Editing a nanobody against a tRNA methyltransferase

The target is tRNA (cytidine(34)-2'-O)-methyltransferase from Alphaproteobacteria: MVGSLIMRIALFQPGIPQNVGACIRLTACFGLGLDVIEPCSFPLNDKSLKRAALDYGSLSHLTRHDSWETFLKAPERVDGRLLLFTTKGATPFHRFSFEPGDTLLFGNESRGAPEEVHAAAHGRIVIPIRPEARSMNLATTAAMALGEALRQTGGFPEAG

The starting nanobody, numbered sequentially along its chain, is: QVQLQESGGGLVQAGGSLRLSCAVSGITVSNAMLYWYRQAPGKQRELVAIILKSDSTIYADSAKGRFTISRDNTKNTVYLQMDNLKPEDTAVYYCNATHDAKKYWGQGTQVTVSS

The predicted pose of the binder on its target:
Amino acid sequence: MVGSLIMRIALFQPGIPQNVGACIRLTACFGLGLDVIEPCSFPLNDKSLKRAALDYGSLSHLTRHDSWETFLKAPERVDGRLLLFTTKGATPFHRFSFEPGDTLLFGNESRGAPEEVHAAAHGRIVIPIRPEARSMNLATTAAMALGEALRQTGGFPEAG
Amino acid sequence: QVQLQESGGGLVQAGGSLRLSCAVSGITVSNAMLYWYRQAPGKQRELVAIILKSDSTIYADSAKGRFTISRDNTKNTVYLQMDNLKPEDTAVYYCNATHDAKKYWGQGTQVTVSS
Repeated sequence: MVGSLIMRIALFQPGIPQNVGACIRLTACFGLGLDVIEPCSFPLNDKSLKRAALDYGSLSHLTRHDSWETFLKAPERVDGRLLLFTTKGATPFHRFSFEPGDTLLFGNESRGAPEEVHAAAHGRIVIPIRPEARSMNLATTAAMALGEALRQTGGFPEAG
Repeated sequence: QVQLQESGGGLVQAGGSLRLSCAVSGITVSNAMLYWYRQAPGKQRELVAIILKSDSTIYADSAKGRFTISRDNTKNTVYLQMDNLKPEDTAVYYCNATHDAKKYWGQGTQVTVSS
């Protein structure tokens, strides 16, 4: 068994710094990796990220990728699955079987994910909402997805 | 049961060429994402090339311009054409297919490039 494989959140070209900051804090709370895939419409430097994360401590769990191709070449893609959260042809998240080492991928807040991202996804997942509702906030969606994935995989930290 | 079997590896002099094959059974290559990885002694397994269901291809920087991934849907086979080989290309090469959110690996084929 590969004991070092951990779950990750990946953000494809996020457009809102506050969502990135929230995901920085979220993944840090559970000891998980975070990938941010450029280009973004705001500066992706340490100062901007710490401000967006409300000066949350370390950014050591965050990896910045210059492009989609650079992300796909990363070592973490070897053993882990890439699971895109989307409304297009997707399985409801509560019916999908998550595994340790899955990367939960979220598209841009307004544009979603382009066809090249869909084409590389190993699975497509949706969080079902009422038909008349508009989309949820990116960070809220990521938190719900992570909660279910950690529940299934036994990935919550031990009570401390 | 899904099986992937690589072949075509061997010893070749620098500047030479090899064509790796990966015979796939249990799934159709047209419905899968297909990859070549390699692992040199003492190193982590690294991406070499991807061919997506759309036939779009992505290559590692070390492979661009020298290697070509392709597939033959009628033979259900994935290929890696490797040209202008260098000693640093020496590694075990692995075929991978991803279908229905499951990853499948071959057992690997050794490529050795002598200087």

All structures and effects described here are computed predictions, not measurements.

The first design makes the edit K53L in CDR2, where the lysine has no consistent contact with the target. Predicted binding is stronger, and this becomes the baseline. Leu53 only grazes the target's Ala119, but a nonpolar side chain plausibly suits that alanine better than a charged one.

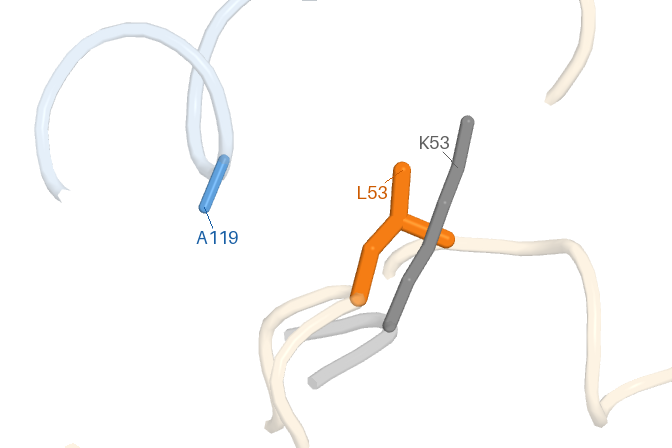
K53L near Ala119, with the old side chain gray, the new one orange and target residues blue. Only one of the repeated predictions is pictured each time, with dashes for its possible hydrogen bonds; only those that persist from model to model count as bonds in the text.

Next comes M33L in CDR1, where the methionine rests against the target's Ala120 and His122. Predicted affinity rises, and the edit joins the baseline. Leu33 keeps both partners, while the binder's Leu53 settles against target Ala119 with a backbone-to-backbone hydrogen bond, and its Lys103 bonds to the backbone of target Val78. The less flexible leucine may seat the whole interface better.

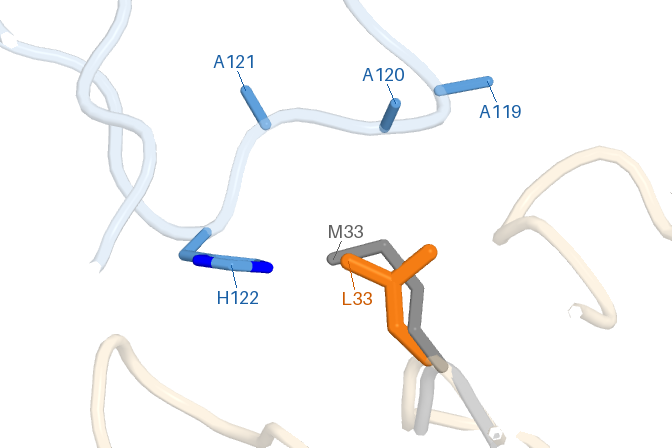
M33L with target residues Ala119 through His122.

L33A trims that same leucine, which lies against target Ala120 and His122. Predicted binding is greatly reduced, and the complex can no longer be modelled reliably. A methyl group is probably too small to fill this space.

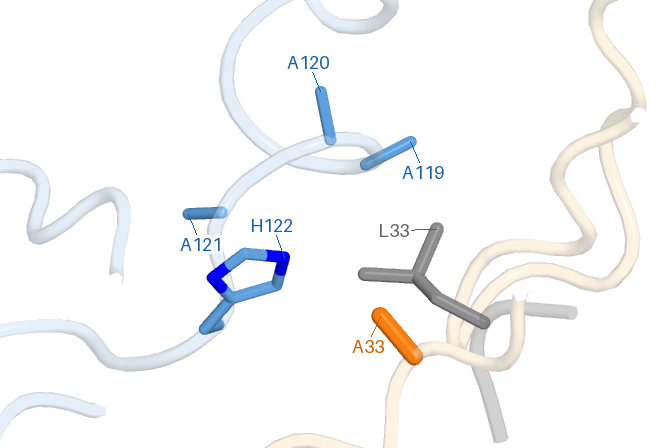
L33A alongside the target's Ala119 through His122.

A101G alters a CDR3 alanine that touches the target's Phe96 and uses its backbone to hydrogen-bond with Arg81 and His122. Predicted affinity falls sharply. Gly101 retains the bonds but loses Phe96, and the recently gained contacts of binder Leu53 and Lys103 disappear. The methyl group likely anchors the loop, and glycine's flexibility may add to the cost.

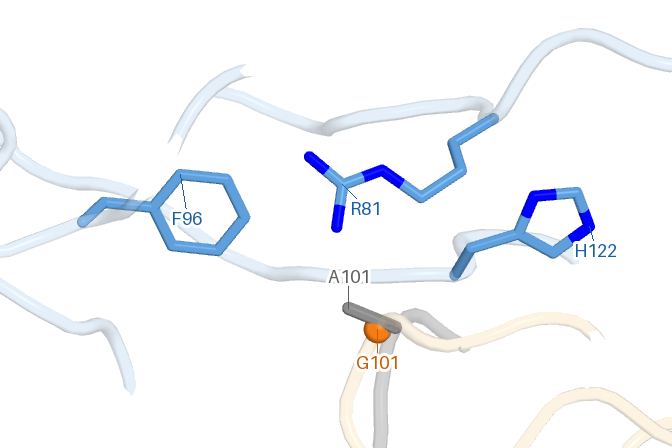
A101G with target Arg81, Phe96 and His122.

A101P puts proline at the same site, beside target Arg81, Phe96 and His122. Predicted binding is weaker. Pro101 still meets Phe96, but the backbone bonds go, as does the contact of binder Lys103 with target Asp79. Proline lacks an amide hydrogen and restricts the backbone, which probably costs more than a new salt bridge from binder Asp100 to target Arg124 returns.

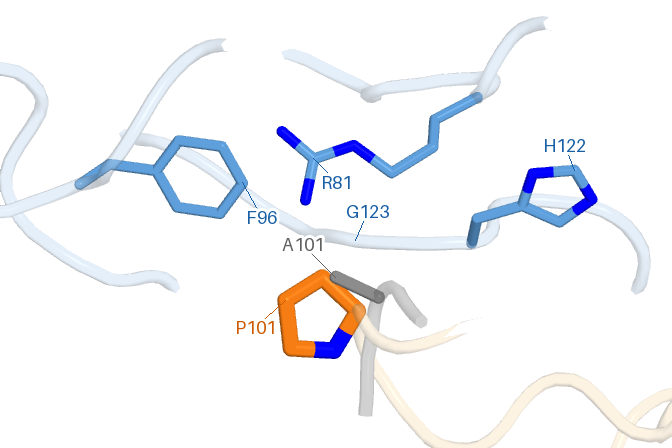
A101P with target Arg81, Phe96, His122 and Gly123.

Y59H replaces a CDR2 tyrosine whose backbone hydrogen-bonds to the target's Lys73. Predicted binding is essentially unchanged, and the baseline keeps tyrosine. His59 makes the same bond, as one would expect of a main-chain interaction.

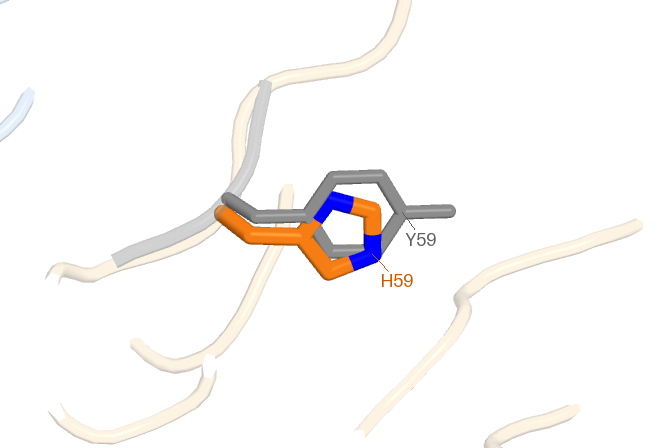
Y59H, with no target residue near enough to draw.

The next design combines L33T, L52F and L53V. Leu33 contacts target Ala120 and His122, Leu52 covers Ala119 and Ala120, and Leu53 touches and bonds to Ala119. Predicted affinity falls. Phe52 keeps its partners, but Thr33 trades its packing for a hydrogen bond to the Ala119 backbone, and Val53 loses its hold. Binder Lys103 gives up target Asp79 and bonds to the Gly80 backbone. Lost nonpolar contact is a plausible cause, though no single edit can be blamed.

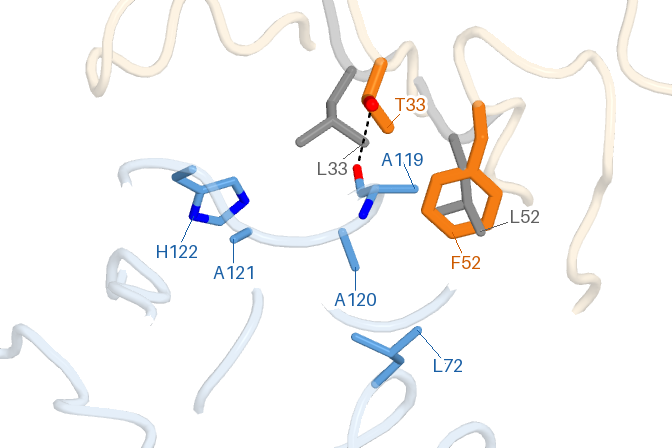
L52F and L33T with target Leu72 and Ala119 through His122.

D100T changes a CDR3 aspartate that only brushes the target's His122. Predicted binding is much weaker. Thr100 makes no lasting contact, binder Leu53 leaves target Ala119, and binder Lys103 loses its bond to target Val78. The aspartate's slight contact hardly explains this; it may help shape the loop.

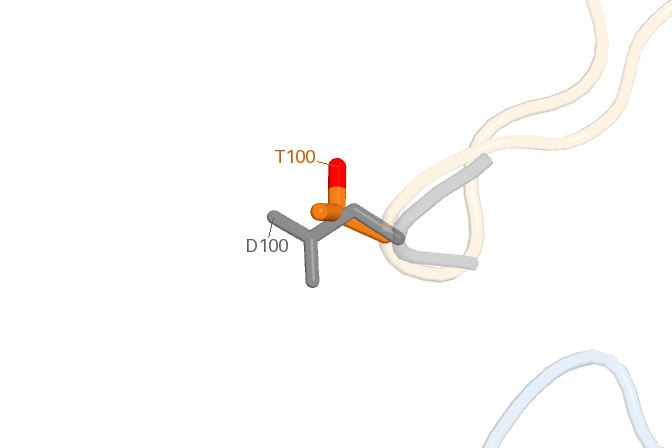
D100T, shown without target residues because none is close enough.

L33K, I58T and K103N are then made together. Leu33 sits against target Ala120 and His122, Ile58 in CDR2 against Glu69, and Lys103 in CDR3 against Asp79 and Gly80 while bonding to the backbone of Arg77 and Val78. Predicted affinity drops steeply, leaving no trustworthy binding geometry. A charge in the snug site at 33 could be costly, but the three effects cannot be separated.

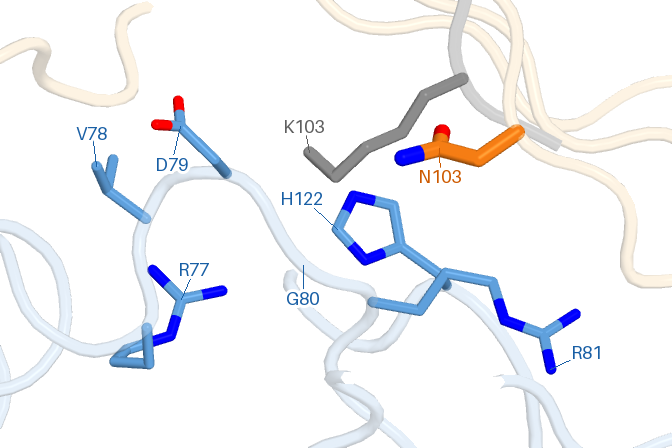
K103N with the target's Arg77 through Arg81 and His122.

On its own, I58Q replaces the isoleucine lying against target Glu69. Predicted binding is severely reduced, with no dependable placement of the nanobody. Despite the charged neighbor, this site seems to favor a branched hydrocarbon over a flexible amide.

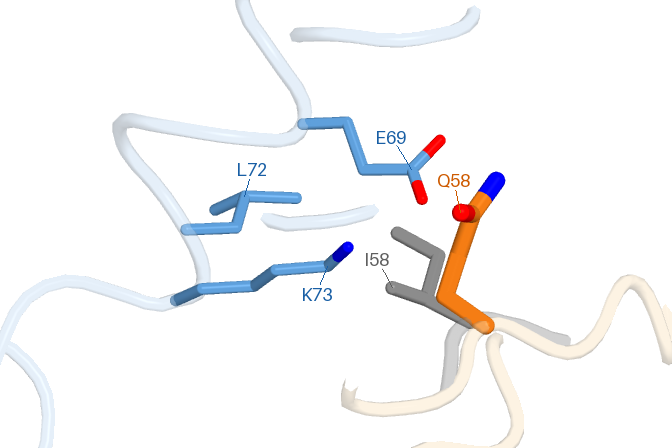
I58Q overlaid on the baseline's pose, with target Glu69, Leu72 and Lys73.

Another design makes I50F, S54R and I58W, all in CDR2. Ile50 lightly touches target Leu72, Ser54 skims Ala119, and Ile58 meets Glu69. Predicted binding is far weaker, and the docking is uncertain. Every replacement is larger, so crowding is a reasonable guess.

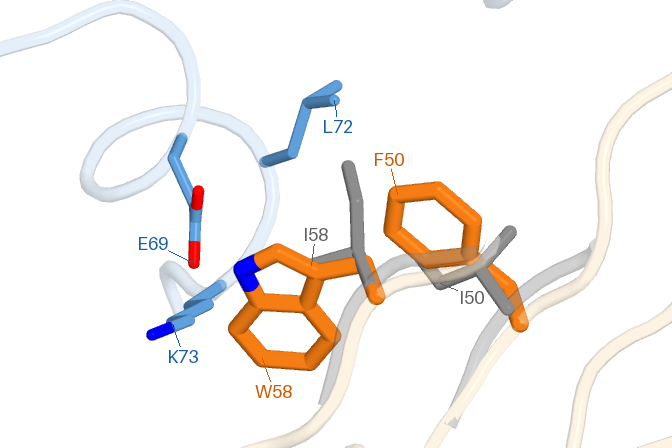
I58W and I50F superimposed on the baseline's pose, with target Glu69, Leu72 and Lys73.

L52F, S54G and D100F alter the leucine over target Ala119 and Ala120, the serine at the edge of Ala119, and the aspartate near His122. Predicted affinity falls a long way. Phe52 and Phe100 roughly preserve the old contacts, but Gly54 makes none consistently, binder Leu33 loses target His122, and binder Leu53 loses target Ala119. Removing Asp100 may be enough, given D100T, though the other edits could contribute.

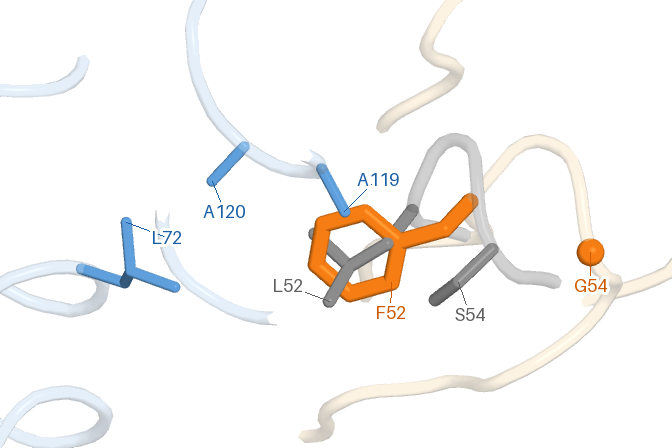
L52F and S54G with target Leu72, Ala119 and Ala120.

S54W, Y59N and A101N follow. Ser54 is just within reach of target Ala119, Tyr59 bonds to Lys73, and Ala101 engages Arg81, Phe96 and His122. Predicted binding is greatly reduced, and no convincing complex emerges. The sensitivity of position 101 makes Asn101 a suspect, although bulky Trp54 could also interfere.

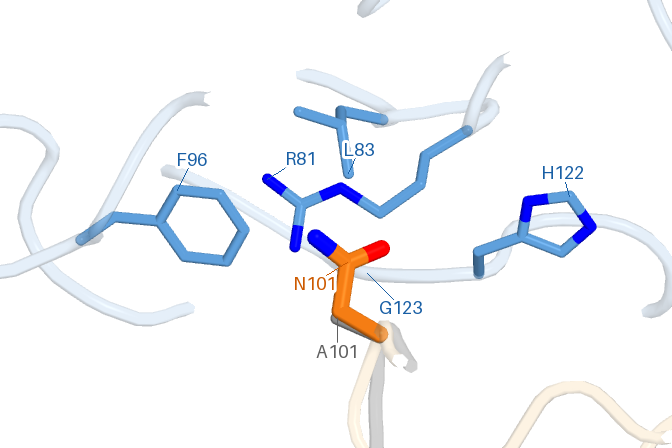
A101N placed on the baseline's pose, with target Arg81, Leu83, Phe96, His122 and Gly123.

L53D swaps out the leucine that lies against target Ala119 and bonds to its backbone. Predicted binding is much weaker. Asp53 fails to hold the target and binder Leu52 also loses Ala119, although binder Lys103 gains a bond to the backbone of target Gly80. Like the original lysine, a charged residue here seems poorly matched to the alanine surface.

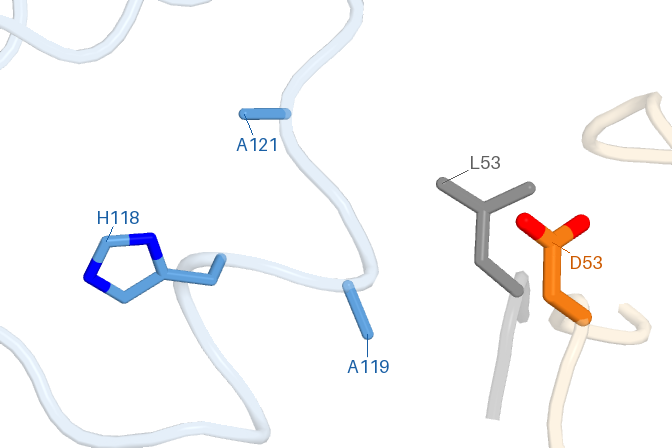
L53D with target His118, Ala119 and Ala121.

S54D, I58V and K103R come in together. Ser54 grazes target Ala119, Ile58 touches Glu69, and Lys103 bonds to the backbone of Arg77 and Val78 while lying along Asp79 and Gly80. Predicted binding is improved, and all three enter the baseline. Asp54 sits more fully against Ala119, Val58 reaches both Glu69 and Lys73, and Arg103 keeps the backbone bonds while its packing shifts to Arg81 and His122. Binder Tyr59 loses its bond to target Lys73, and binder Trp105 leaves target Val78. The new packing may outweigh these losses, but the credit belongs to the set.

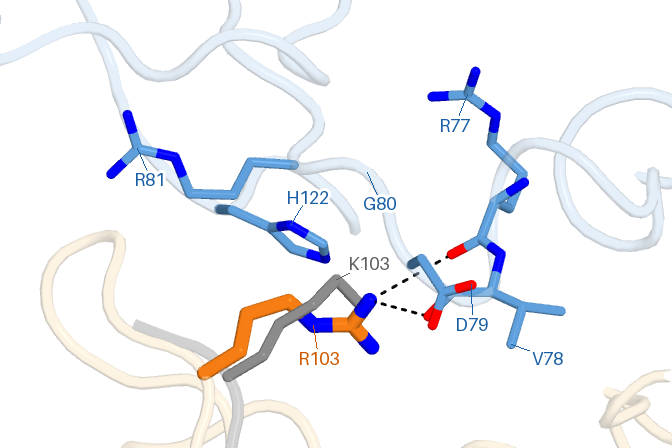
K103R with target Arg77 through Arg81 and His122.

L33I, Y35E and A101W are made on that baseline. Leu33 contacts target Ala120 and His122, Tyr35 in CDR1 hydrogen-bonds to His122, and Ala101 engages Arg81, Phe96 and His122. Predicted affinity falls markedly. Ile33 and Glu35 preserve their contacts, but Trp101 loses the backbone bond to His122. Binder Arg45 trades target Val78 for a salt bridge with Asp79, binder Val58 loses target Lys73, and binder Arg103 bonds to target Gly80 but approaches the like-charged Arg77. Tryptophan may displace CDR3, though its effect is not isolated.

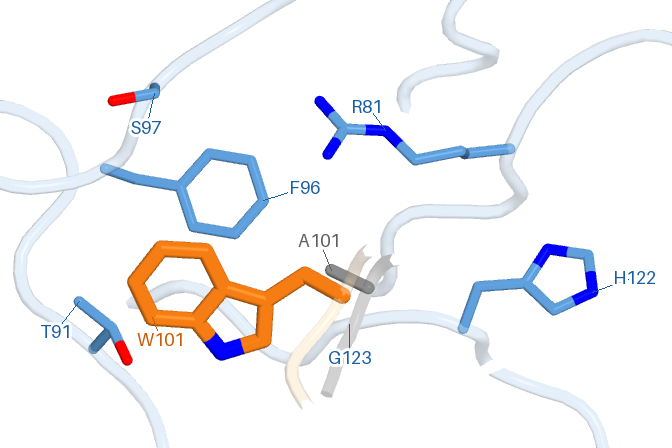
A101W with target Arg81, Thr91, Phe96, Ser97, His122 and Gly123.

The best design overall carries M33L, K53L, S54D, I58V and K103R. Its interface is confidently modelled, and its predicted binding is far stronger than at the start: QVQLQESGGGLVQAGGSLRLSCAVSGITVSNALLYWYRQAPGKQRELVAIILLDDSTVYADSAKGRFTISRDNTKNTVYLQMDNLKPEDTAVYYCNATHDAKRYWGQGTQVTVSS

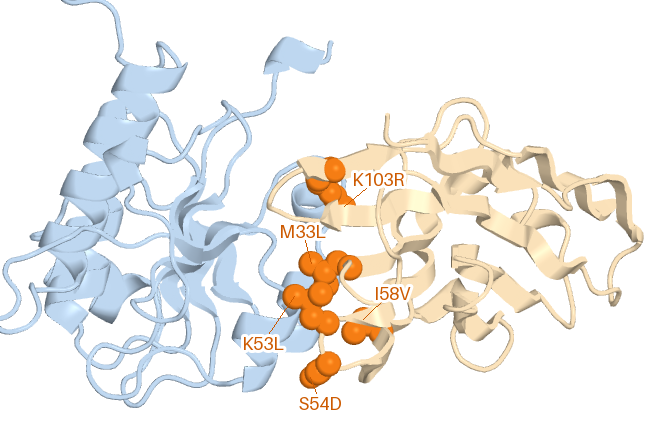
The final complex, with the target pale blue, the binder pale orange and side chains differing from the start as orange spheres.

The predictions favor a binder that covers the target's helical Ala119 and Ala120 with leucines at 33, 52 and 53. Around the target's His122, they favor keeping Tyr35 for its hydrogen bond, Thr98 for packing, and Ala101, whose methyl meets Phe96 while its backbone bonds to Arg81 and His122. Binder Asp100 is worth retaining despite its slight contact. Position 103 suits a long, basic side chain that reaches the backbone of target Arg77 and Val78, position 58 suits valine or isoleucine beside target Glu69, and position 54 accommodates aspartate. The unedited framework completes the interface, with Tyr37 and Arg45 against target Val78, and Leu47 and a salt bridge from Asp61 at target Lys73.

The predictions argue against alanine at binder position 33, charge at 53, glutamine at 58, threonine at 100, and glycine or proline at 101. Large aromatic replacements also accompany weaker predicted binding, although they are only tested in combination with other edits.